# Side-chain preferences of a minibinder against a regulator of ribonuclease activity B domain

The target is a regulator of ribonuclease activity B domain-containing protein from Pseudomonadota, possibly a single domain of it, and the binder is an 89-residue miniprotein.

Target sequence: MIKNFPNDDDGDVLKGLQEKGVDLNQPRKIEYYCYAENESVAFKIAAKIEDLGYQCDVFHDENASSIDKVYSVYCAQIMVPAYDDIIRTQSELNSALSNFNTKCDGWGTLVE

Starting binder sequence: QWYVAENGALFTIEELLRVSRAILSPEDRAEFQEELEELRELAERPGLTERERRGIMAQARRAFRRIRRRARERGVTPEEIRRAFREVR

The two are predicted to dock like this:
């Protein structure tokens, strides 16, 4: 059965995954990410979100031509990628991030 | 093929290359072409660890953000960018 999704950024991603043949009823590793301006902040964010049970990594992106030496923080969990749960997870992360002047800026998953 | 989600777009690095042709002028896209081709080569290597895959895709997301910003500076709308991704799939 084809699922209907809202016409927003998150619904568009889910629609695309379904079109690529991903079974949206099965758990998979979903990655959420945000950006930090320096390494110290990035690792503090990672530590905070790991306390919530996520697996986090920090990456330094040296190719940002207009933003020097920015950091990406990835926070992943295995979950069924239901729209409401994706929205709820982003809200929970944003609450945890409230003191860092950043927020969840997207999510995704690897598809092979 | 690896797919990366960012701001409503789901893409492979190859799809990002194609979209850049659709939404940027030749002068603007030349700035990103070598970087994207290198990322595509890295993504195609066998034996990548999960961390290496994530790092390559992090760089691809960053490249997309820069490409989108340039396109938006030239008047390309978010809807036009989303359509370009749908059209290259």
């Amino acid at each position: 059965m084809i699922k209907n999704f809202p016409n927003d950024d998150d619904g568009d991603v889910l629609k695309g995954l379904q079109e690529k043949g991903v079974d949206l009823n099965q758990p998979r590793k979903i990655e959420y990410y945000c950006y930090a301006e320096n390494e110290s902040v990035a690792f503090k964010i990672a530590a905070k979100i790991e306390d919530l049970g996520y697996q986090c990594d920090v990456f330094h992106d040296e190719n940002a031509s207009s933003i020097d030496k920015v950091y990406s923080v990835y926070c992943a969990q295995i979950m069924v990628p239901a729209y409401d749960d994706i929205i709820r997870t982003q809200s929970e992360l944003n609450s945890a991030l409230s003191n860092f002047n950043t927020k969840c800026d997207g999510w995704g998953t690897l598809v092979e | 093929q690896w797919y990366v989600a960012e701001n409503g777009a789901l893409f492979t690095i190859e799809e990002l290359l194609r979209v850049s042709r659709a939404i940027l002028s030749p002068e603007d896209r030349a700035e990103f072409q070598e970087e994207l081709e290198e990322l595509r080569e890295l993504a195609e290597r066998p034996g990548l660890t999960e961390r290496e895959r994530r790092g390559i895709m992090a760089q691809a997301r960053r490249a997309f953000r820069r490409i989108r910003r340039r396109a938006r500076e030239r008047g390309v709308t978010p809807e036009e960018i989303r359509r370009a991704f749908r059209e290259v799939r």

The site centres on target strands carrying the aromatic residues Y33, Y35, F59 and Y74 and the acidic E31, D57 and D105. It is bordered by a helix bearing V13, G16, L17 and K20, a loop from D61 to K69, and the tail around L110. The binder lays its third helix across the strands, while its N-terminal segment meets the target's helix and tail.

All structures and outcomes here come from computation, and none from experiment. Mutations are always in the binder, and each variant is compared with the parent sequence, the best design up to that point.

## The binder's termini

The first variant combines Y3V and A5M. Y3 hydrogen-bonds to target K20 and rests against K20 and V111, while A5 touches target V13 and makes a backbone hydrogen bond to Y33. The variant ranks about the same and is not adopted. V3 keeps only V111, M5 additionally reaches target G106 and W107, and the binder shifts, so gains and losses may cancel.

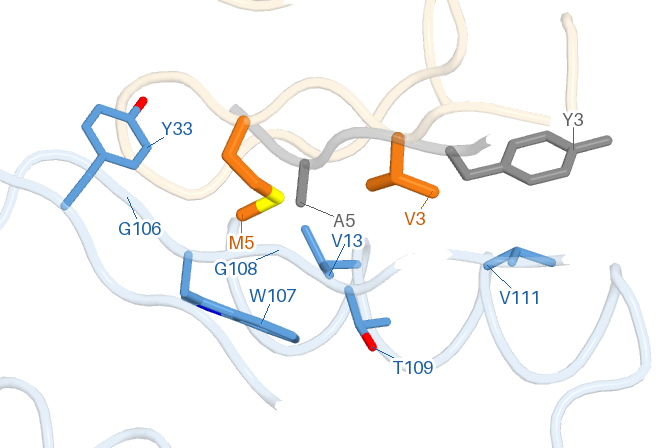
Y3V and A5M near target V13, W107 and V111, with old side chains in gray, new ones in orange and target residues in blue. Here and below, any dashes link polar atoms that lie close in one sampled model; a bond that most other predictions lack is treated as absent in the text.

R89V replaces a terminal arginine lying near the like-charged target K20. The prediction is essentially unchanged, and the parent sequence stays. V89 has no stable partner, and any repulsion relieved was probably minor.

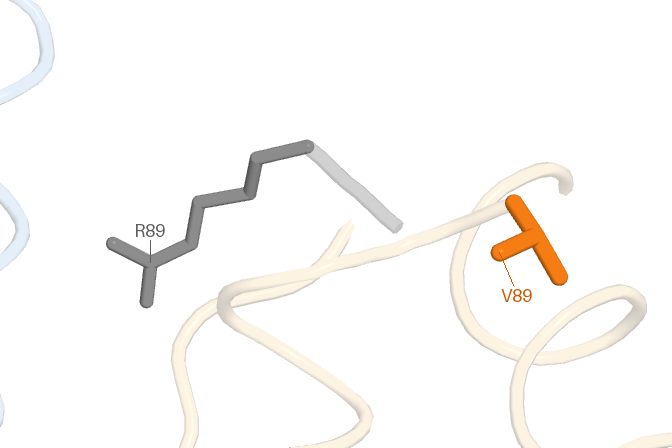
R89V, with the old binder overlaid on the new pose and no target residue close enough to draw.

Y3F removes the hydroxyl from the ring that meets target K20 and V111. It comes out level in the prediction and is not kept. F3 retains both packing partners without the hydrogen bond, which suggests that this bond contributes little.

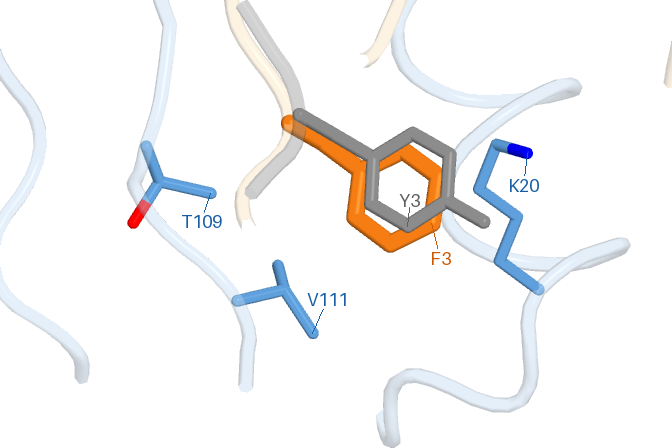
Y3F beside target K20, T109 and V111.

## The target's strands and neighbouring helix

E6A and R62N are introduced together. E6 hydrogen-bonds to target Y33 but sits near the acidic D105; R62 lies against target Y35 and V70, pairs with D61 and hydrogen-bonds to S72. The variant ranks better and becomes the parent sequence. A6 only grazes target W107, N62 hydrogen-bonds to D61, and binder N7 gains a hydrogen bond to target D105. Relief of acid–acid repulsion is plausible, although the mutations cannot be credited separately.

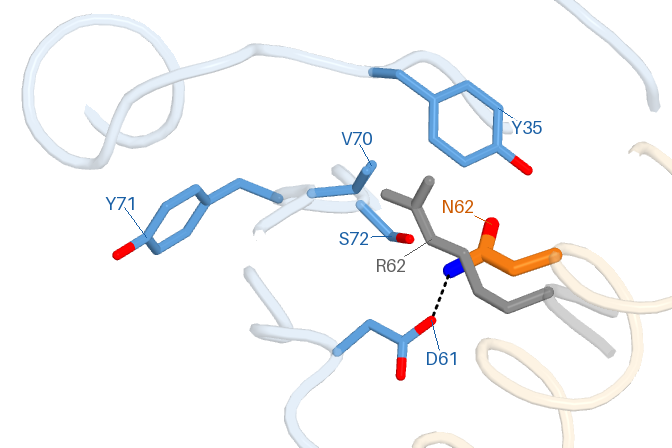
R62N near target Y35, D61, V70 and S72.

M57R changes a methionine that now only brushes target E31 and L110. The result is a predicted gain, and the mutation is carried forward. R57 forms a salt bridge with E31 and packs against L110. Arginine probably suits this spot because its long aliphatic stem can meet the leucine while its charged tip reaches the carboxylate.

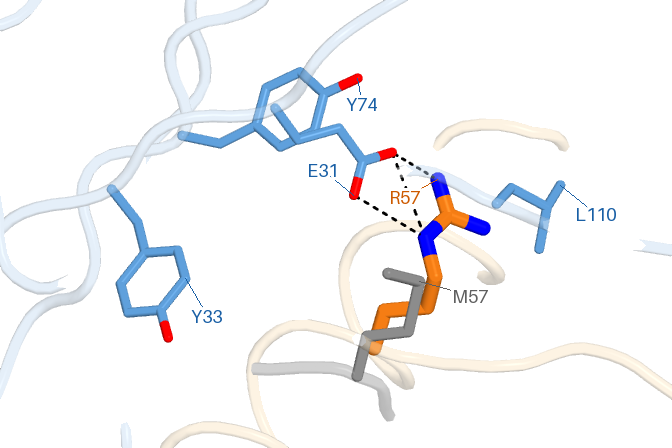
M57R among target E31, Y33, Y74 and L110.

G8L adds a side chain to a loop glycine that lies lightly against target D9, D12 and V13. By the model, this variant is far less likely to bind, and it is discarded. L8 merely grazes D9. The contacts explain little, but the loop may need a backbone conformation that glycine adopts more easily.

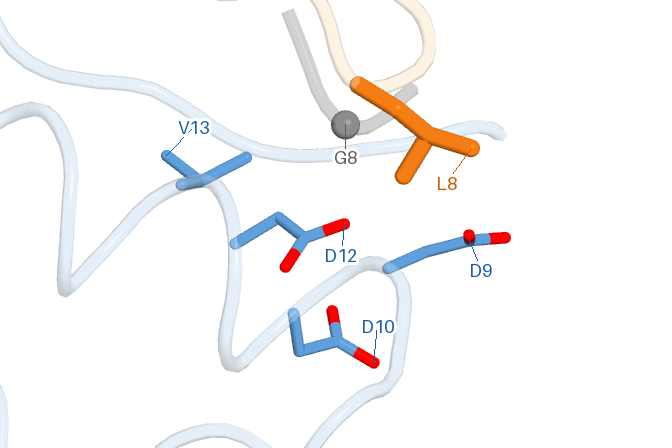
G8L near target D9, D10, D12 and V13.

The next variant pairs R54L with N62Q. R54 forms a salt bridge with target D57 and lies against F59 and Y74, while N62 touches target D61 and hydrogen-bonds to S72. The pair comes out ahead in the prediction and joins the parent sequence. L54 packs against target E31, F59 and Y74, and Q62 against Y35 and D61. Leucine may fit the aromatic patch well enough to offset the lost salt bridge, though glutamine's longer reach could also contribute.

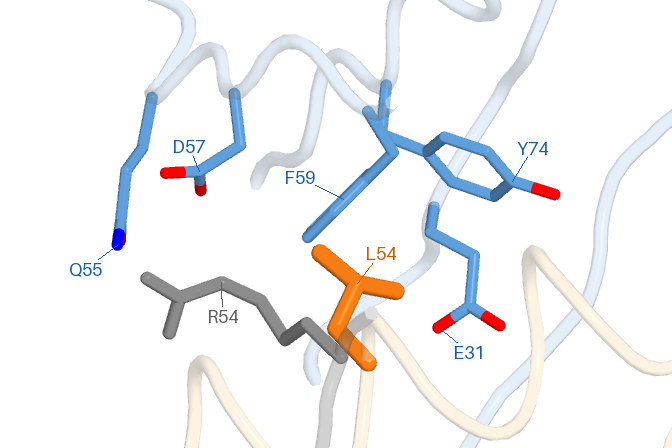
R54L among target E31, D57, F59 and Y74.

A58H enlarges an alanine that sits against target F59 and Y74. It ranks far worse and is dropped. H58 keeps both partners and even hydrogen-bonds to Y74, but binder contacts with target D57 and N63 are lost. The ring may be too large for the helix to sit as before.

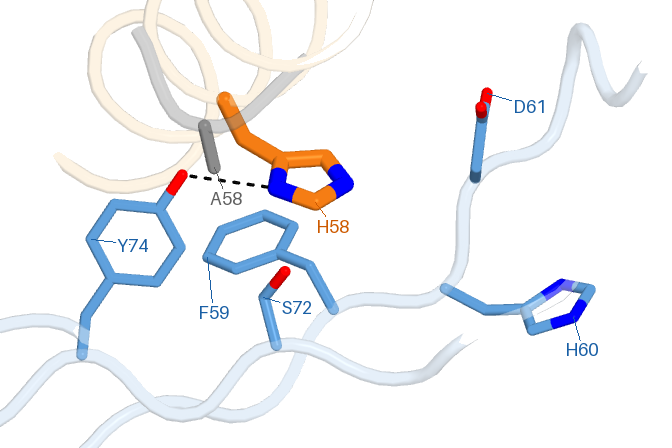
A58H near target F59, D61, S72 and Y74.

W2F and L54E alter the tryptophan resting on target L110 and the leucine on target E31, F59 and Y74. The predicted loss is large, so neither is kept. F2 has no lasting contact, and E54 retains F59 but lies near the like-charged D57. Lost packing and repulsion could both contribute.

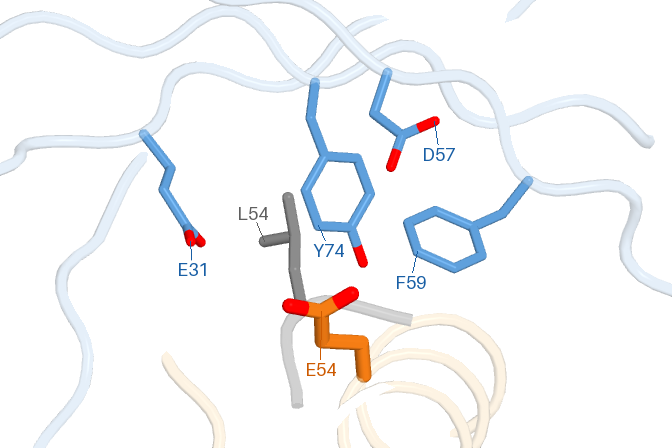
L54E among target E31, D57, F59 and Y74.

R57N shortens the residue that pairs with target E31 and leans on L110. The variant falls far behind in the prediction and is set aside. N57 only brushes target Y74 and L110, and binder R61 also loses its salt bridge to target E31. Like the methionine comparison, this points to a need for positive charge as well as reach.

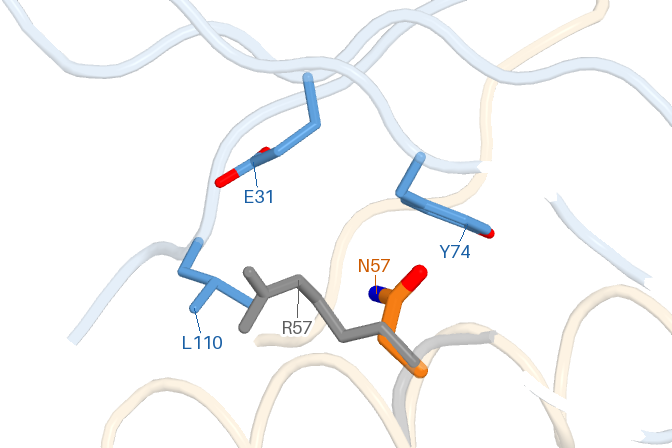
R57N near target E31, Y74 and L110.

A58F puts a benzene ring on the alanine facing target F59 and Y74. The model finds it much less likely to bind, and alanine stays. F58 touches target F59, H60, D61 and S72 but no longer Y74, and binder L54 loses target E31. As with histidine, extra contacts apparently fail to compensate for crowding.

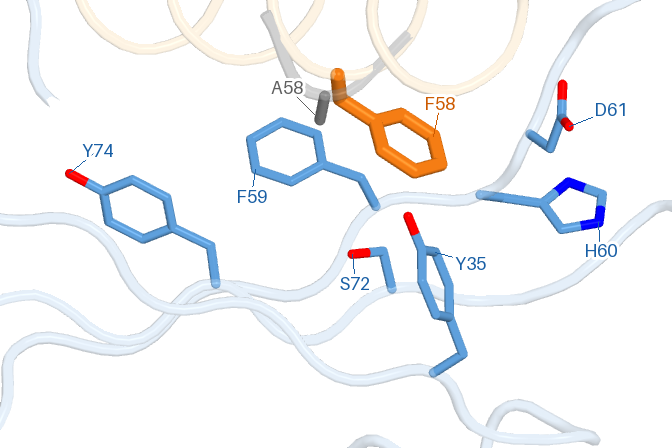
A58F among target F59, H60, D61, S72 and Y74.

R51S accompanies A58L. R51 pairs with target D57, lies against F59 and hydrogen-bonds to the V58 backbone; A58 meets target F59 and Y74. This combination ranks far worse and is abandoned. S51 makes no consistent contact, and L58 exchanges Y74 for Y33. Bulk at 58 is again suspect, but the loss of the arginine may matter too.

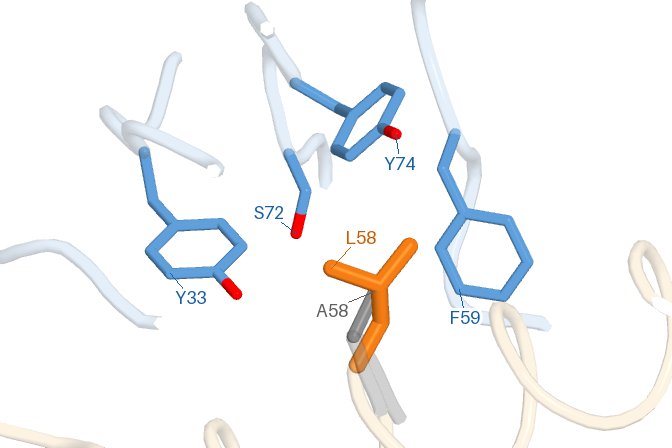
A58L near target Y33, F59, S72 and Y74.

## The target's D61–K69 loop and the rest of the site

E35A is combined with R69K. E35 hydrogen-bonds to target N63 while lying near the acidic D61, and R69 rests on target I67 and pairs with D68. A large predicted loss follows, leaving the parent sequence in place. A35 loses its contacts, and K69 keeps the salt bridge but not I67. These loop contacts may outweigh any repulsion from D61.

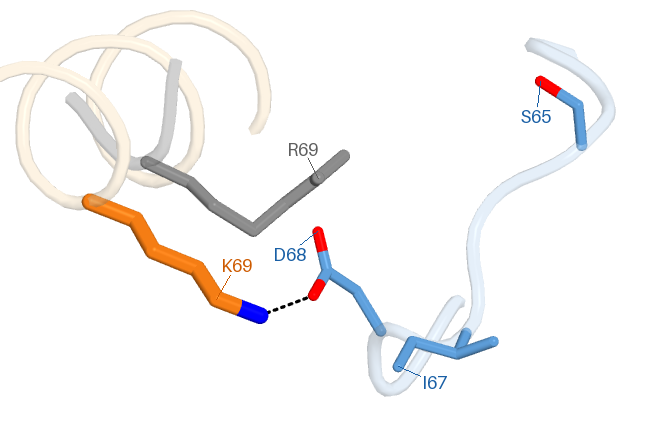
R69K near target S65, I67 and D68.

L10A and Q59E change a leucine lying on target G16 and L17 and a glutamine hydrogen-bonded to target D61. The variant comes out far behind in the prediction and is not retained. A10 touches the same residues with a smaller side chain, while E59 has no steady partner. Thinner packing and an added acid near D61 are both possible causes.

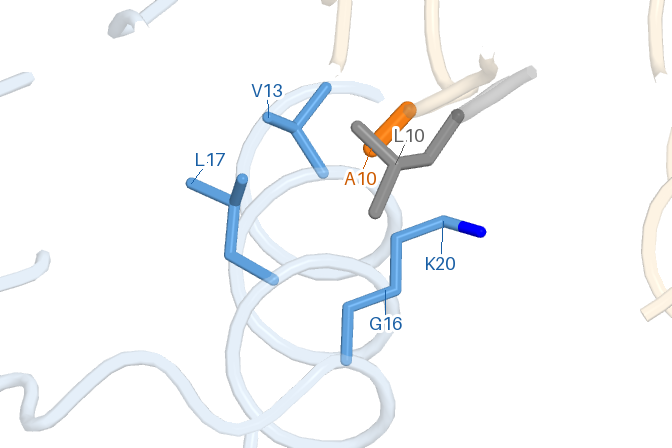
L10A beside target V13, G16, L17 and K20.

Q59E is then paired with R66Y. Q59 hydrogen-bonds to target D61, and R66 forms a salt bridge with D61 and touches N63. The pair ranks far worse and is rejected. E59 now touches D61 and hydrogen-bonds to N63, while Y66 lies against target I67. Despite these contacts, adding a negative charge and removing a positive one probably suits this acidic loop poorly.

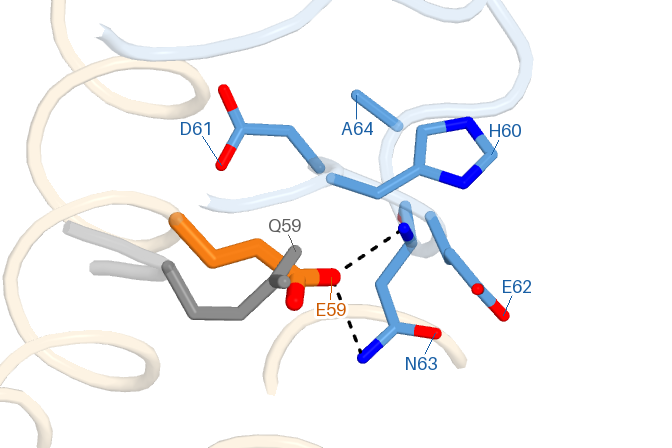
Q59E near target H60, D61, E62 and N63.

A6I and R57P replace an alanine grazing target Y33 and the arginine that meets target E31 and L110. The variant is far less likely to bind, by the model, and is not taken forward. I6 finds no stable partner, and P57 only brushes target Y74. Proline removes the salt bridge and may distort the helix, although its effect is not isolated.

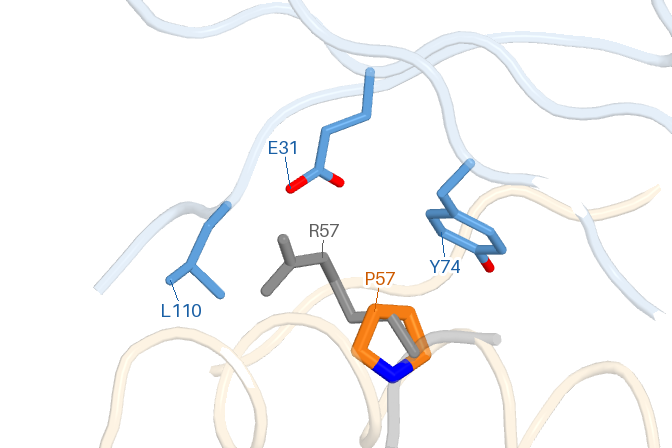
R57P near target E31, Y74 and L110.

A9G comes with R61M. A9 lightly touches target V13, whereas R61 pairs with target E31, lies against Y33 and Y74, and hydrogen-bonds to Y74. The variant ranks worse, so the parent sequence stands. G9 grazes target D12 and V13, and M61 keeps only Y33. The lost polar contacts are a likely cause, though glycine could also loosen the binder's strand.

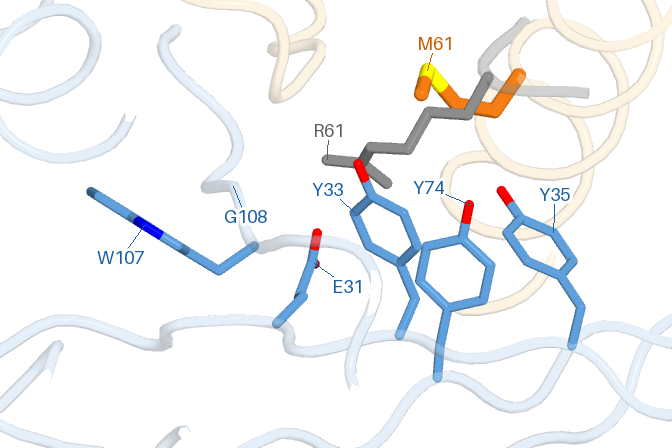
R61M among target E31, Y33, Y35 and Y74.

A58G and R66Y remove the methyl group facing target F59 and Y74 and the arginine meeting target D61 and N63. They bring a large predicted loss and are discarded. The binder shifts, with the G58 backbone hydrogen-bonding to Y74 and Y66 resting on target I67. Glycine may underfill the patch or destabilize the helix, but R66Y is shared with another low-ranking variant and could itself be responsible.

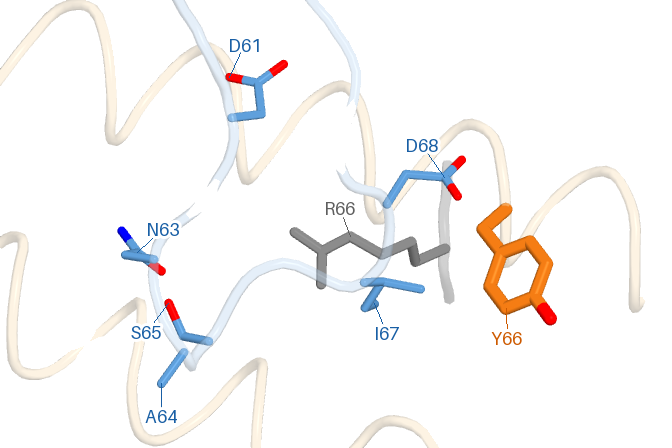
R66Y near target D61, N63, I67 and D68.

N7L and Q59V replace two amides: N7 brushes target D9, Y33 and D105, and Q59 hydrogen-bonds to target D61. The variant lands far behind in the prediction and is not adopted. L7 lies against D105, and V59 scarcely reaches D61. Nonpolar side chains presumably make poor partners for these carboxylates.

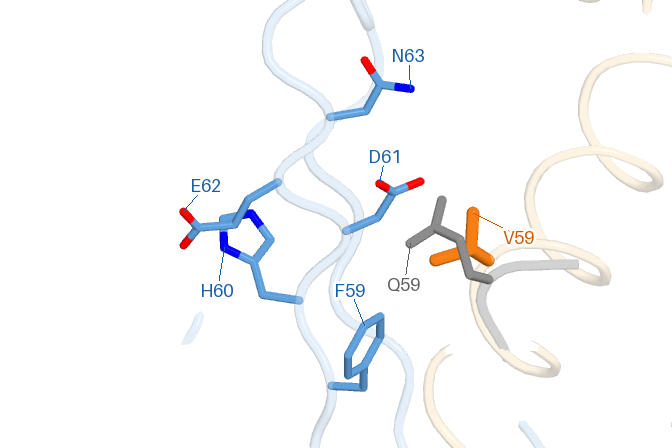
Q59V near target F59, H60, D61 and N63.

## The best design and the preferences of the site

The best design carries E6A, R54L, M57R and R62Q, the last reached by way of asparagine. By the model, it is far more likely to bind than the starting design, and its interface is predicted with confidence.

Final binder sequence: QWYVAANGALFTIEELLRVSRAILSPEDRAEFQEELEELRELAERPGLTERERLGIRAQARQAFRRIRRRARERGVTPEEIRRAFREVR

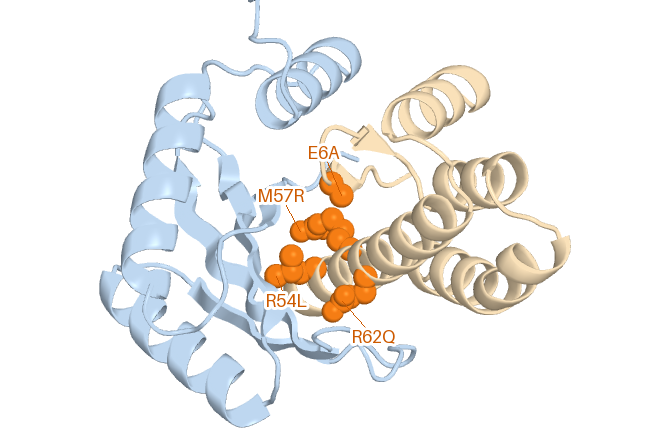
The final complex, with the target in pale blue, the binder in pale orange and side chains that differ from the start as orange spheres.

The predictions favor a compact nonpolar centre on the binder's third helix, with leucine at 54 and alanine at 58 against target F59 and Y74. Around it they favor arginines that meet the target's acids: 57 and 61 for E31, 51 for D57, 66 for D61 and 69 for D68. Positions 59 and 62 appear to suit neutral glutamines beside target D61. The evidence is clearest for arginine at 57, alanine at 58 and glycine at 8, each tested by single mutations; the other preferences rest on combined changes.

At the edges, the favored design keeps W2 on target L110, L10 on the target helix, E35 beside target N63, a polar residue at 7 and alanine at 6. Positions 3, 5 and 89 seem more tolerant. The predictions argue against bulk at 8 or 58, a short uncharged residue or proline at 57, and, more tentatively, acids at 6, 54 or 59, where the target already presents a carboxylate.